User: The target is peptidyl-prolyl cis-trans isomerase.

Target sequence: MSFNRRSSPLQSPSLRYSSQSQIQHQNFNDKMADASQAWEERWSKSRNRAYYFNRTTGESLWDKPAGVEVKGSANGPQSVRASHLLVKHRESRRPSSWREENITRTKEEAHKKIAAFRERIVSGETDLATLAQTESDCSSAKRGGDLGQFGRGQMQPPFENAAFALQVGELSQPVESDSGVHLILRTA

Starting minibinder: QATEEELDNFLSENLGIYPGMVAILPDYYKKSAKEILEDIYDVVGEVSEEEEEERERKLKEFLKSKQ

Modelled complex:
């Protein structure tokens, strides 16, 4: 039933249909259910962002359709959403952050901080978003480390490889990049 | 001044930086083109020095056009 263009607006939502109408109504619902399961995530090279493509209807949307399951590709996801907590060190490409103008900790100290943060998150004492707001050296800290959705070819390679290897809801082991040491949580 | 949407569109359409990046750039209105790119590079992959110079040039021109 499409109170959009797919259903007749002249039909009442009641159960007044005869057996023949019931068959047509059931077939319509079956197609709507199939279409709702046909959404897949794809990457727009021209817009450098994800979009959602319906394999059954050919429809394309920039926003994920509400209440539907989106299938990934056989070669892993085309994009992910992730949050992170970054601990910089004196060998970071830019050893400065909103937290500290001149970061002097060693890479070893950064790893120890990240390991301690990971233990607190895994134990359930806190979560990555809460911890990142005060402890992350990335500007994303004020959004709980949320980086939004991104595809391959965008992030630093070790970050990208780790993020795309995670399942939704999975927290990474410590990840080194030129920026520092990260914990990464895939959120979509 | 560029709006958040205008800057985000510029970064994605002209520099190939994923959409939504501007949401994590605090106070971008107060930053030079170089400073904006430095914040981006905490997360996004680095490019050659030549491409970085071109990105800075393009972004500087864009920001100037919005004054």
């Amino acid at each position: 039933m499409s109170f959009n263009r797919r259903s007749s607006p002249l039909q009442s939502p009641s159960l007044r249909y005869s057996s023949q109408s019931q068959i047509q109504h059931q077939n319509f619902n079956d197609k709507m259910a199939d279409a709702s399961q046909a959404w897949e995530e794809r990457w727009s090279k021209s817009r450098n962002r994800a979009y959602y493509f319906n394999r059954t209807t050919g429809e394309s949307l920039w926003d994920k359709p509400a209440g539907v399951e989106v299938k990934g590709s056989a070669n892993g996801p085309q994009s992910v959403r992730a949050s992170h907590l970054l601990v910089k060190h004196r060998e970071s490409r830019r050893p400065s952050s909103w937290r500290e103008e001149n970061i002097t900790r060693t890479k070893e100290e950064a790893h120890k901080k990240i390991a301690a943060f990971r233990e607190r998150i895994v134990s359930g004492e806190t979560d990555l978003a809460t911890l990142a707001q005060t402890e992350s050296d990335c500007s994303s800290a004020k959004r709980g480390g949320d980086l939004g959705q991104f595809g391959r070819g965008q992030m630093q390679p070790p970050f990208e490889n780790a993020a795309f290897a995670l399942q939704v809801g999975e927290l990474s082991q410590p990840v080194e990049s030129d920026s520092g040491v990260h914990l990464i949580l895939r959120t979509a | 001044q560029a709006t958040e949407e205008e800057l985000d569109n510029f970064l994605s359409e002209n520099l190939g930086i994923y959409p939504g990046m501007v949401a994590i750039l605090p106070d971008y209105y107060k930053k030079s083109a170089k400073e904006i790119l430095e914040d981006i590079y905490d997360v996004v992959g680095e490019v050659s020095e030549e491409e970085e110079e071109e990105r800075e040039r393009k972004l500087k021109e864009f920001l100037k056009s919005k004054q």

Model: All structures and mutation effects discussed here come from computation, not from experiment.

User: What does Y18N/I24Y do to the binder?

Model: Predicted affinity falls sharply. In the starting design, loop residue Y18 lies against target F150, Q154 and M155 and hydrogen-bonds to the backbone of target L147, while binder I24 touches target S140. The mutant cannot be placed reliably. Losing the ring at 18 or crowding position 24 could be responsible.

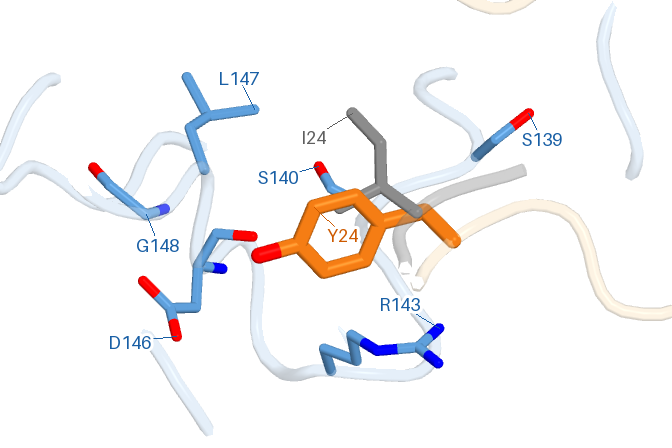
I24Y overlaid on the earlier pose near target S140 and L147, with the old side chain gray, the new one orange and target residues blue. Each close-up shows one of several predicted models, with close polar atoms joined by dashes; the text follows the consensus of the predictions, so the two can differ.

User: What about I17K in the starting design?

Model: Predicted binding is greatly reduced. Binder I17 only grazes target Q154, and the lysine variant has no dependable binding mode, so the contacts do not explain the loss.

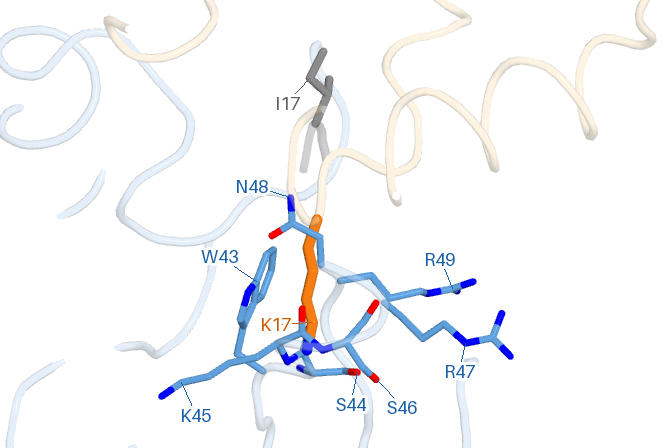
I17K overlaid on the earlier pose near target K45, R47 and R49.

User: How does Y18H/Y41F fare?

Model: Predicted affinity is much lower, and the binder's placement becomes uncertain. Histidine may be too short to reach the target L147 backbone as Y18 does. Binder Y41, in helix 2, rests against target R93 and bonds through its backbone to target Q156. Phenylalanine could in principle do both, but this step does not separate the mutations.

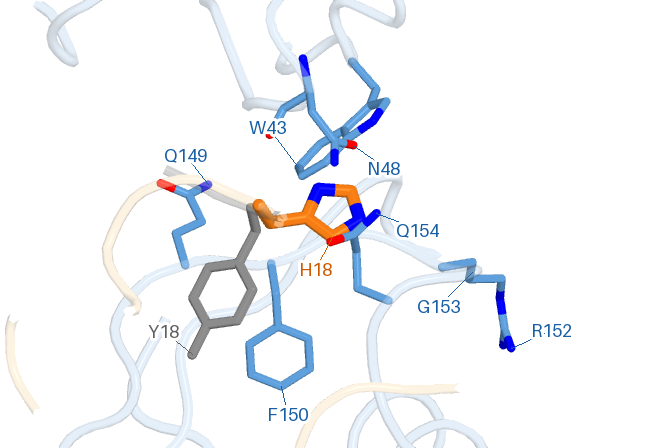
Y18H overlaid on the earlier pose near target F150 and Q154.

User: And V44D?

Model: It is predicted to destabilize the complex severely. Binder loop residue V44 lightly touches target Q154, M155 and Q156, and no reliable arrangement emerges with aspartate. A charge here may disturb the backbone hydrogen bonds that its neighbours V43 and G45 make with the target.

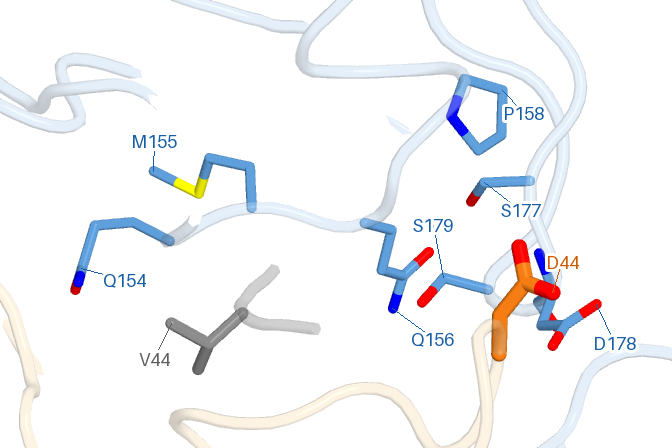
V44D overlaid on the earlier pose near target Q154, M155 and Q156.

User: What happens with Y18Q/D42Y?

Model: Predicted affinity falls steeply, with no trustworthy model of the new contacts. Binder D42, in helix 2, forms salt bridges with target K88 and R94, which a neutral tyrosine cannot replace. Glutamine also removes the ring at binder position 18, so either loss could matter.

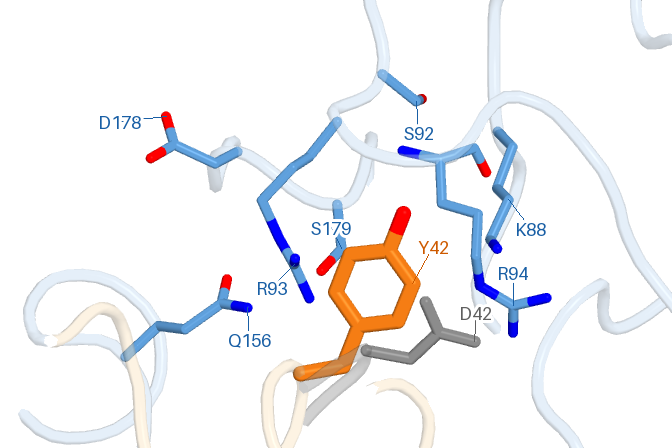
D42Y overlaid on the earlier pose near target K88, R94 and S179.

User: What does Y18F/I24T give?

Model: Predicted binding is strongly reduced, and the mutant's position is unresolved. Phenylalanine keeps the ring but lacks the hydroxyl that bonds to target L147, while threonine offers less nonpolar surface to target S140. Neither mutation can be blamed alone.

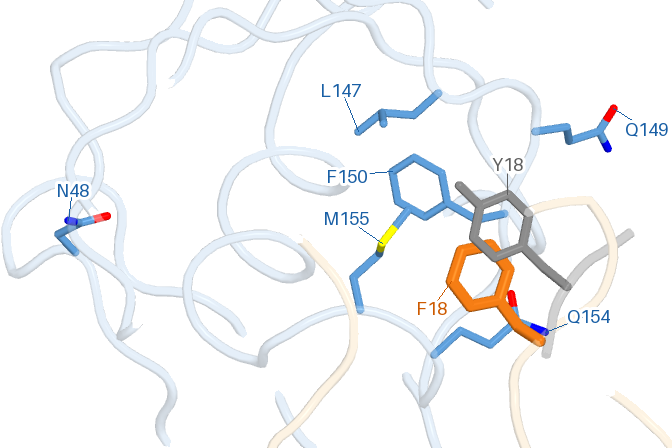
Y18F beside target L147, F150 and M155.

User: The next step is A23Q. What is its effect?

Model: Predicted affinity rises. Binder loop residue A23 touches target R143 and hydrogen-bonds to it through the backbone. Glutamine keeps the packing and bonds through its side chain instead, so its longer, polar reach may suit the arginine. The A23Q variant becomes the best design so far.

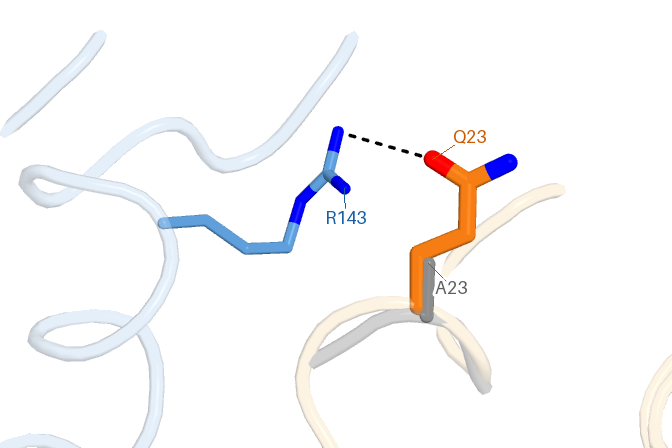
A23Q beside target R143.

User: What if Y29K/E38D is added to that?

Model: Predicted binding is improved, and both mutations are carried forward. Binder position 29 makes no lasting target contact with either residue, and position 38, in helix 2, lies against target R94 before and after shortening. The contacts reveal neither the reason for the gain nor which mutation supplies it.

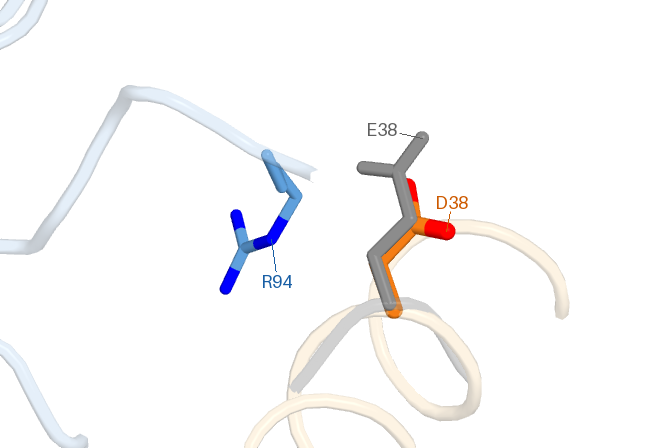
E38D beside target R94.

User: How about V43I?

Model: Predicted binding is essentially unchanged. Binder V43, in helix 2, sits against the hydrophobic target residues L147 and M155, and isoleucine also reaches C138. Elsewhere, gains include a salt bridge from binder E52 to target R93, but binder Q23 loses target R143 and binder I24 loses its backbone bond to target S139. These changes may cancel, and valine stays.

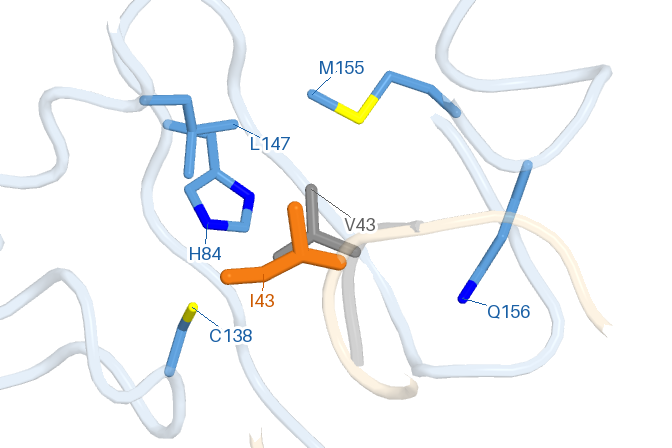
V43I among target C138, L147 and M155.

User: What does Q23N do?

Model: It is predicted to stabilize the complex. The shorter asparagine still rests against target R143 but gives up glutamine's hydrogen bond, so that bond appears dispensable. The contacts do not account for the gain. N23 joins K29 and D38 in the best design so far.

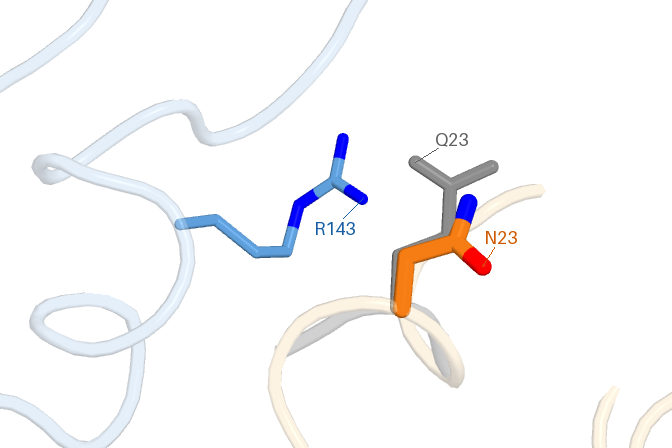
Q23N beside target R143.

User: And D27N?

Model: Predicted affinity stays about level. Binder loop residue D27 forms a salt bridge with target K142, whereas neutral asparagine hardly reaches it. The bridge seems to add little, perhaps because water competes for both charges. D27 is retained.

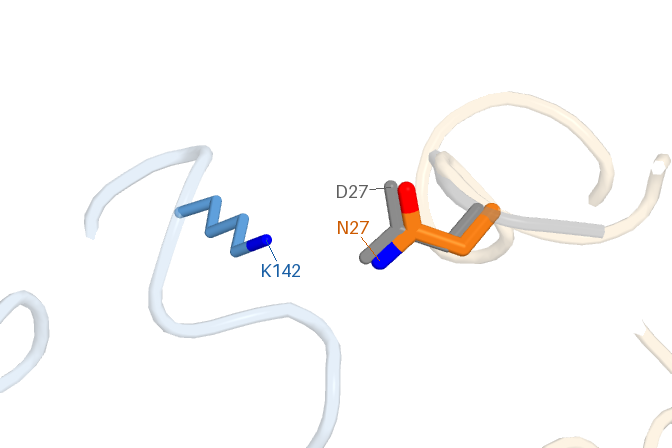
D27N beside target K142.

User: What is the result of Y18R?

Model: Predicted affinity is lower, so tyrosine stays. Arginine hydrogen-bonds to the backbones of target L147 and Q149 and still meets F150 and Q154. However, the contact with target M155 disappears, as do the backbone bonds from binder positions 16 and 18 to target Q154. A flat ring probably fits this patch better than a flexible, charged chain.

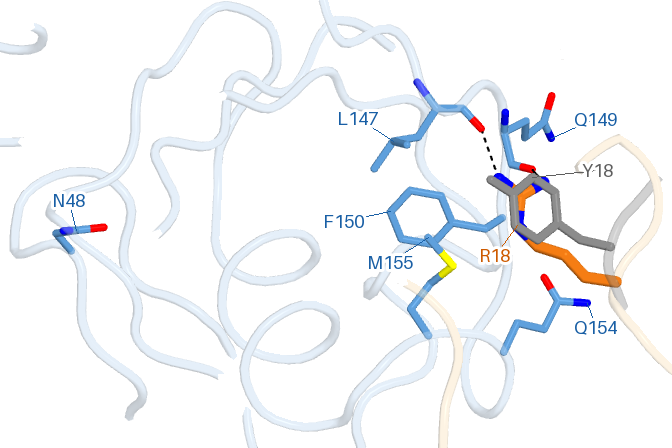
Y18R among target L147, Q149, F150 and M155.

User: How does E46Y compare?

Model: Predicted binding is about the same, and E46 remains. This binder loop glutamate forms a salt bridge with target R93 but sits near the like charge of target D178. Tyrosine lies against both, and binder E52 picks up a bridge to R93, which may compensate.

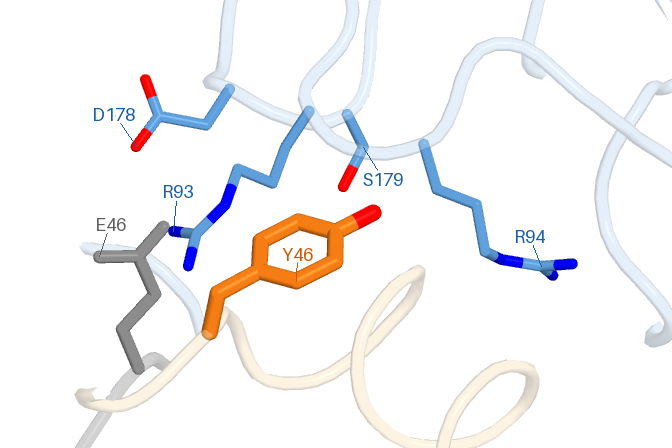
E46Y near target R93 and D178.

User: What about G45F/E46K?

Model: Predicted affinity falls a long way. Phenylalanine preserves the backbone bond from binder G45 to target Q154 and adds packing there. Lysine replaces the salt bridge to target R93 with two neighbouring positive charges. That repulsion is a plausible cause, but so is losing glycine's flexibility in the loop.

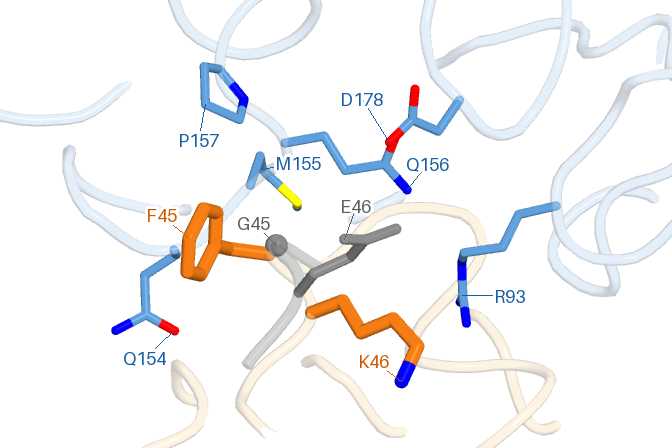
G45F/E46K near target R93, Q154 and D178.

User: What follows from I17P?

Model: Predicted binding is heavily reduced. Binder position 17 loses its faint touch on target Q154, and the binder shifts. Despite new contacts, including a salt bridge from binder D38 to target R94, binder G16 loses its bond to target Q154, and binder Y18 loses its bond to target L147 and its packing against F150. Proline's constrained backbone may distort the loop that positions Y18.

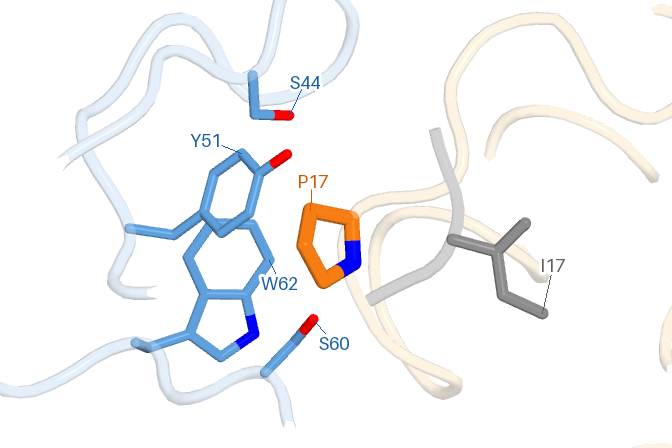
I17P near target S44, Y51 and W62, with the old binder overlaid on the new pose.

User: And N23Y?

Model: It is predicted to destabilize the complex greatly. Like asparagine, tyrosine lies against target R143, and it adds a backbone hydrogen bond, so the contacts leave the loss unexplained. Since alanine, glutamine and asparagine are all accommodated, the ring may be too bulky.

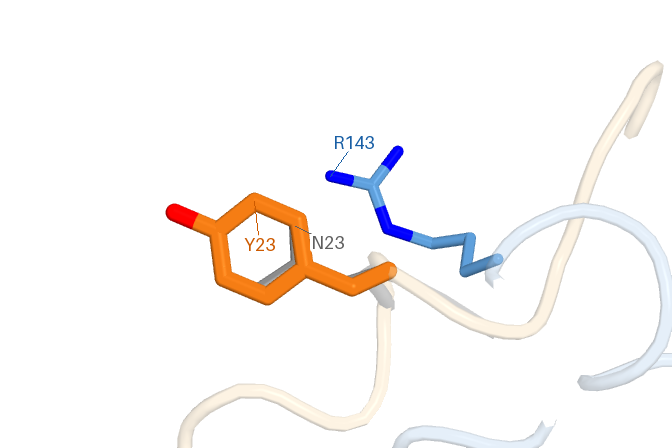
N23Y beside target R143.

User: Which design is best overall?

Model: The one carrying A23N/Y29K/E38D, whose predicted affinity is much higher than the starting design's and whose interface is modelled with confidence.

Final sequence: QATEEELDNFLSENLGIYPGMVNILPDYKKKSAKEILDDIYDVVGEVSEEEEEERERKLKEFLKSKQ

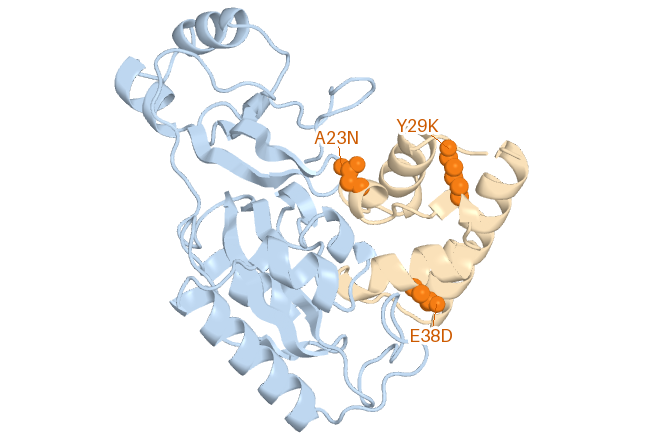
The whole final complex, with the target pale blue, the binder pale orange and the A23N/Y29K/E38D side chains as orange spheres.

User: What does this target want from a binder?

Model: The predictions favor tyrosine at binder position 18, covering target F150, Q154 and M155 and bonding to the L147 backbone. At binder position 23, they favor an amide against target R143, with asparagine ahead of glutamine. Valine or isoleucine at binder position 43 suits target L147 and M155, while the backbones of binder V43 and G45 pair with target Q156 and Q154.

The target's basic K88, R93 and R94 are met by acidic binder residues D38, D39, D42 and E46, although tyrosine serves about as well at 46. Binder K29 and D38 are supported only as a pair, and the charge at 27 appears optional.

The predictions argue against lysine or proline at binder position 17, arginine at 18, tyrosine at 23 and aspartate at 44, so even lightly touching loop positions need care. The other Y18 replacements, I24Y, I24T, Y41F, D42Y, G45F and E46K are disfavored in the combinations tried, with their individual effects unknown.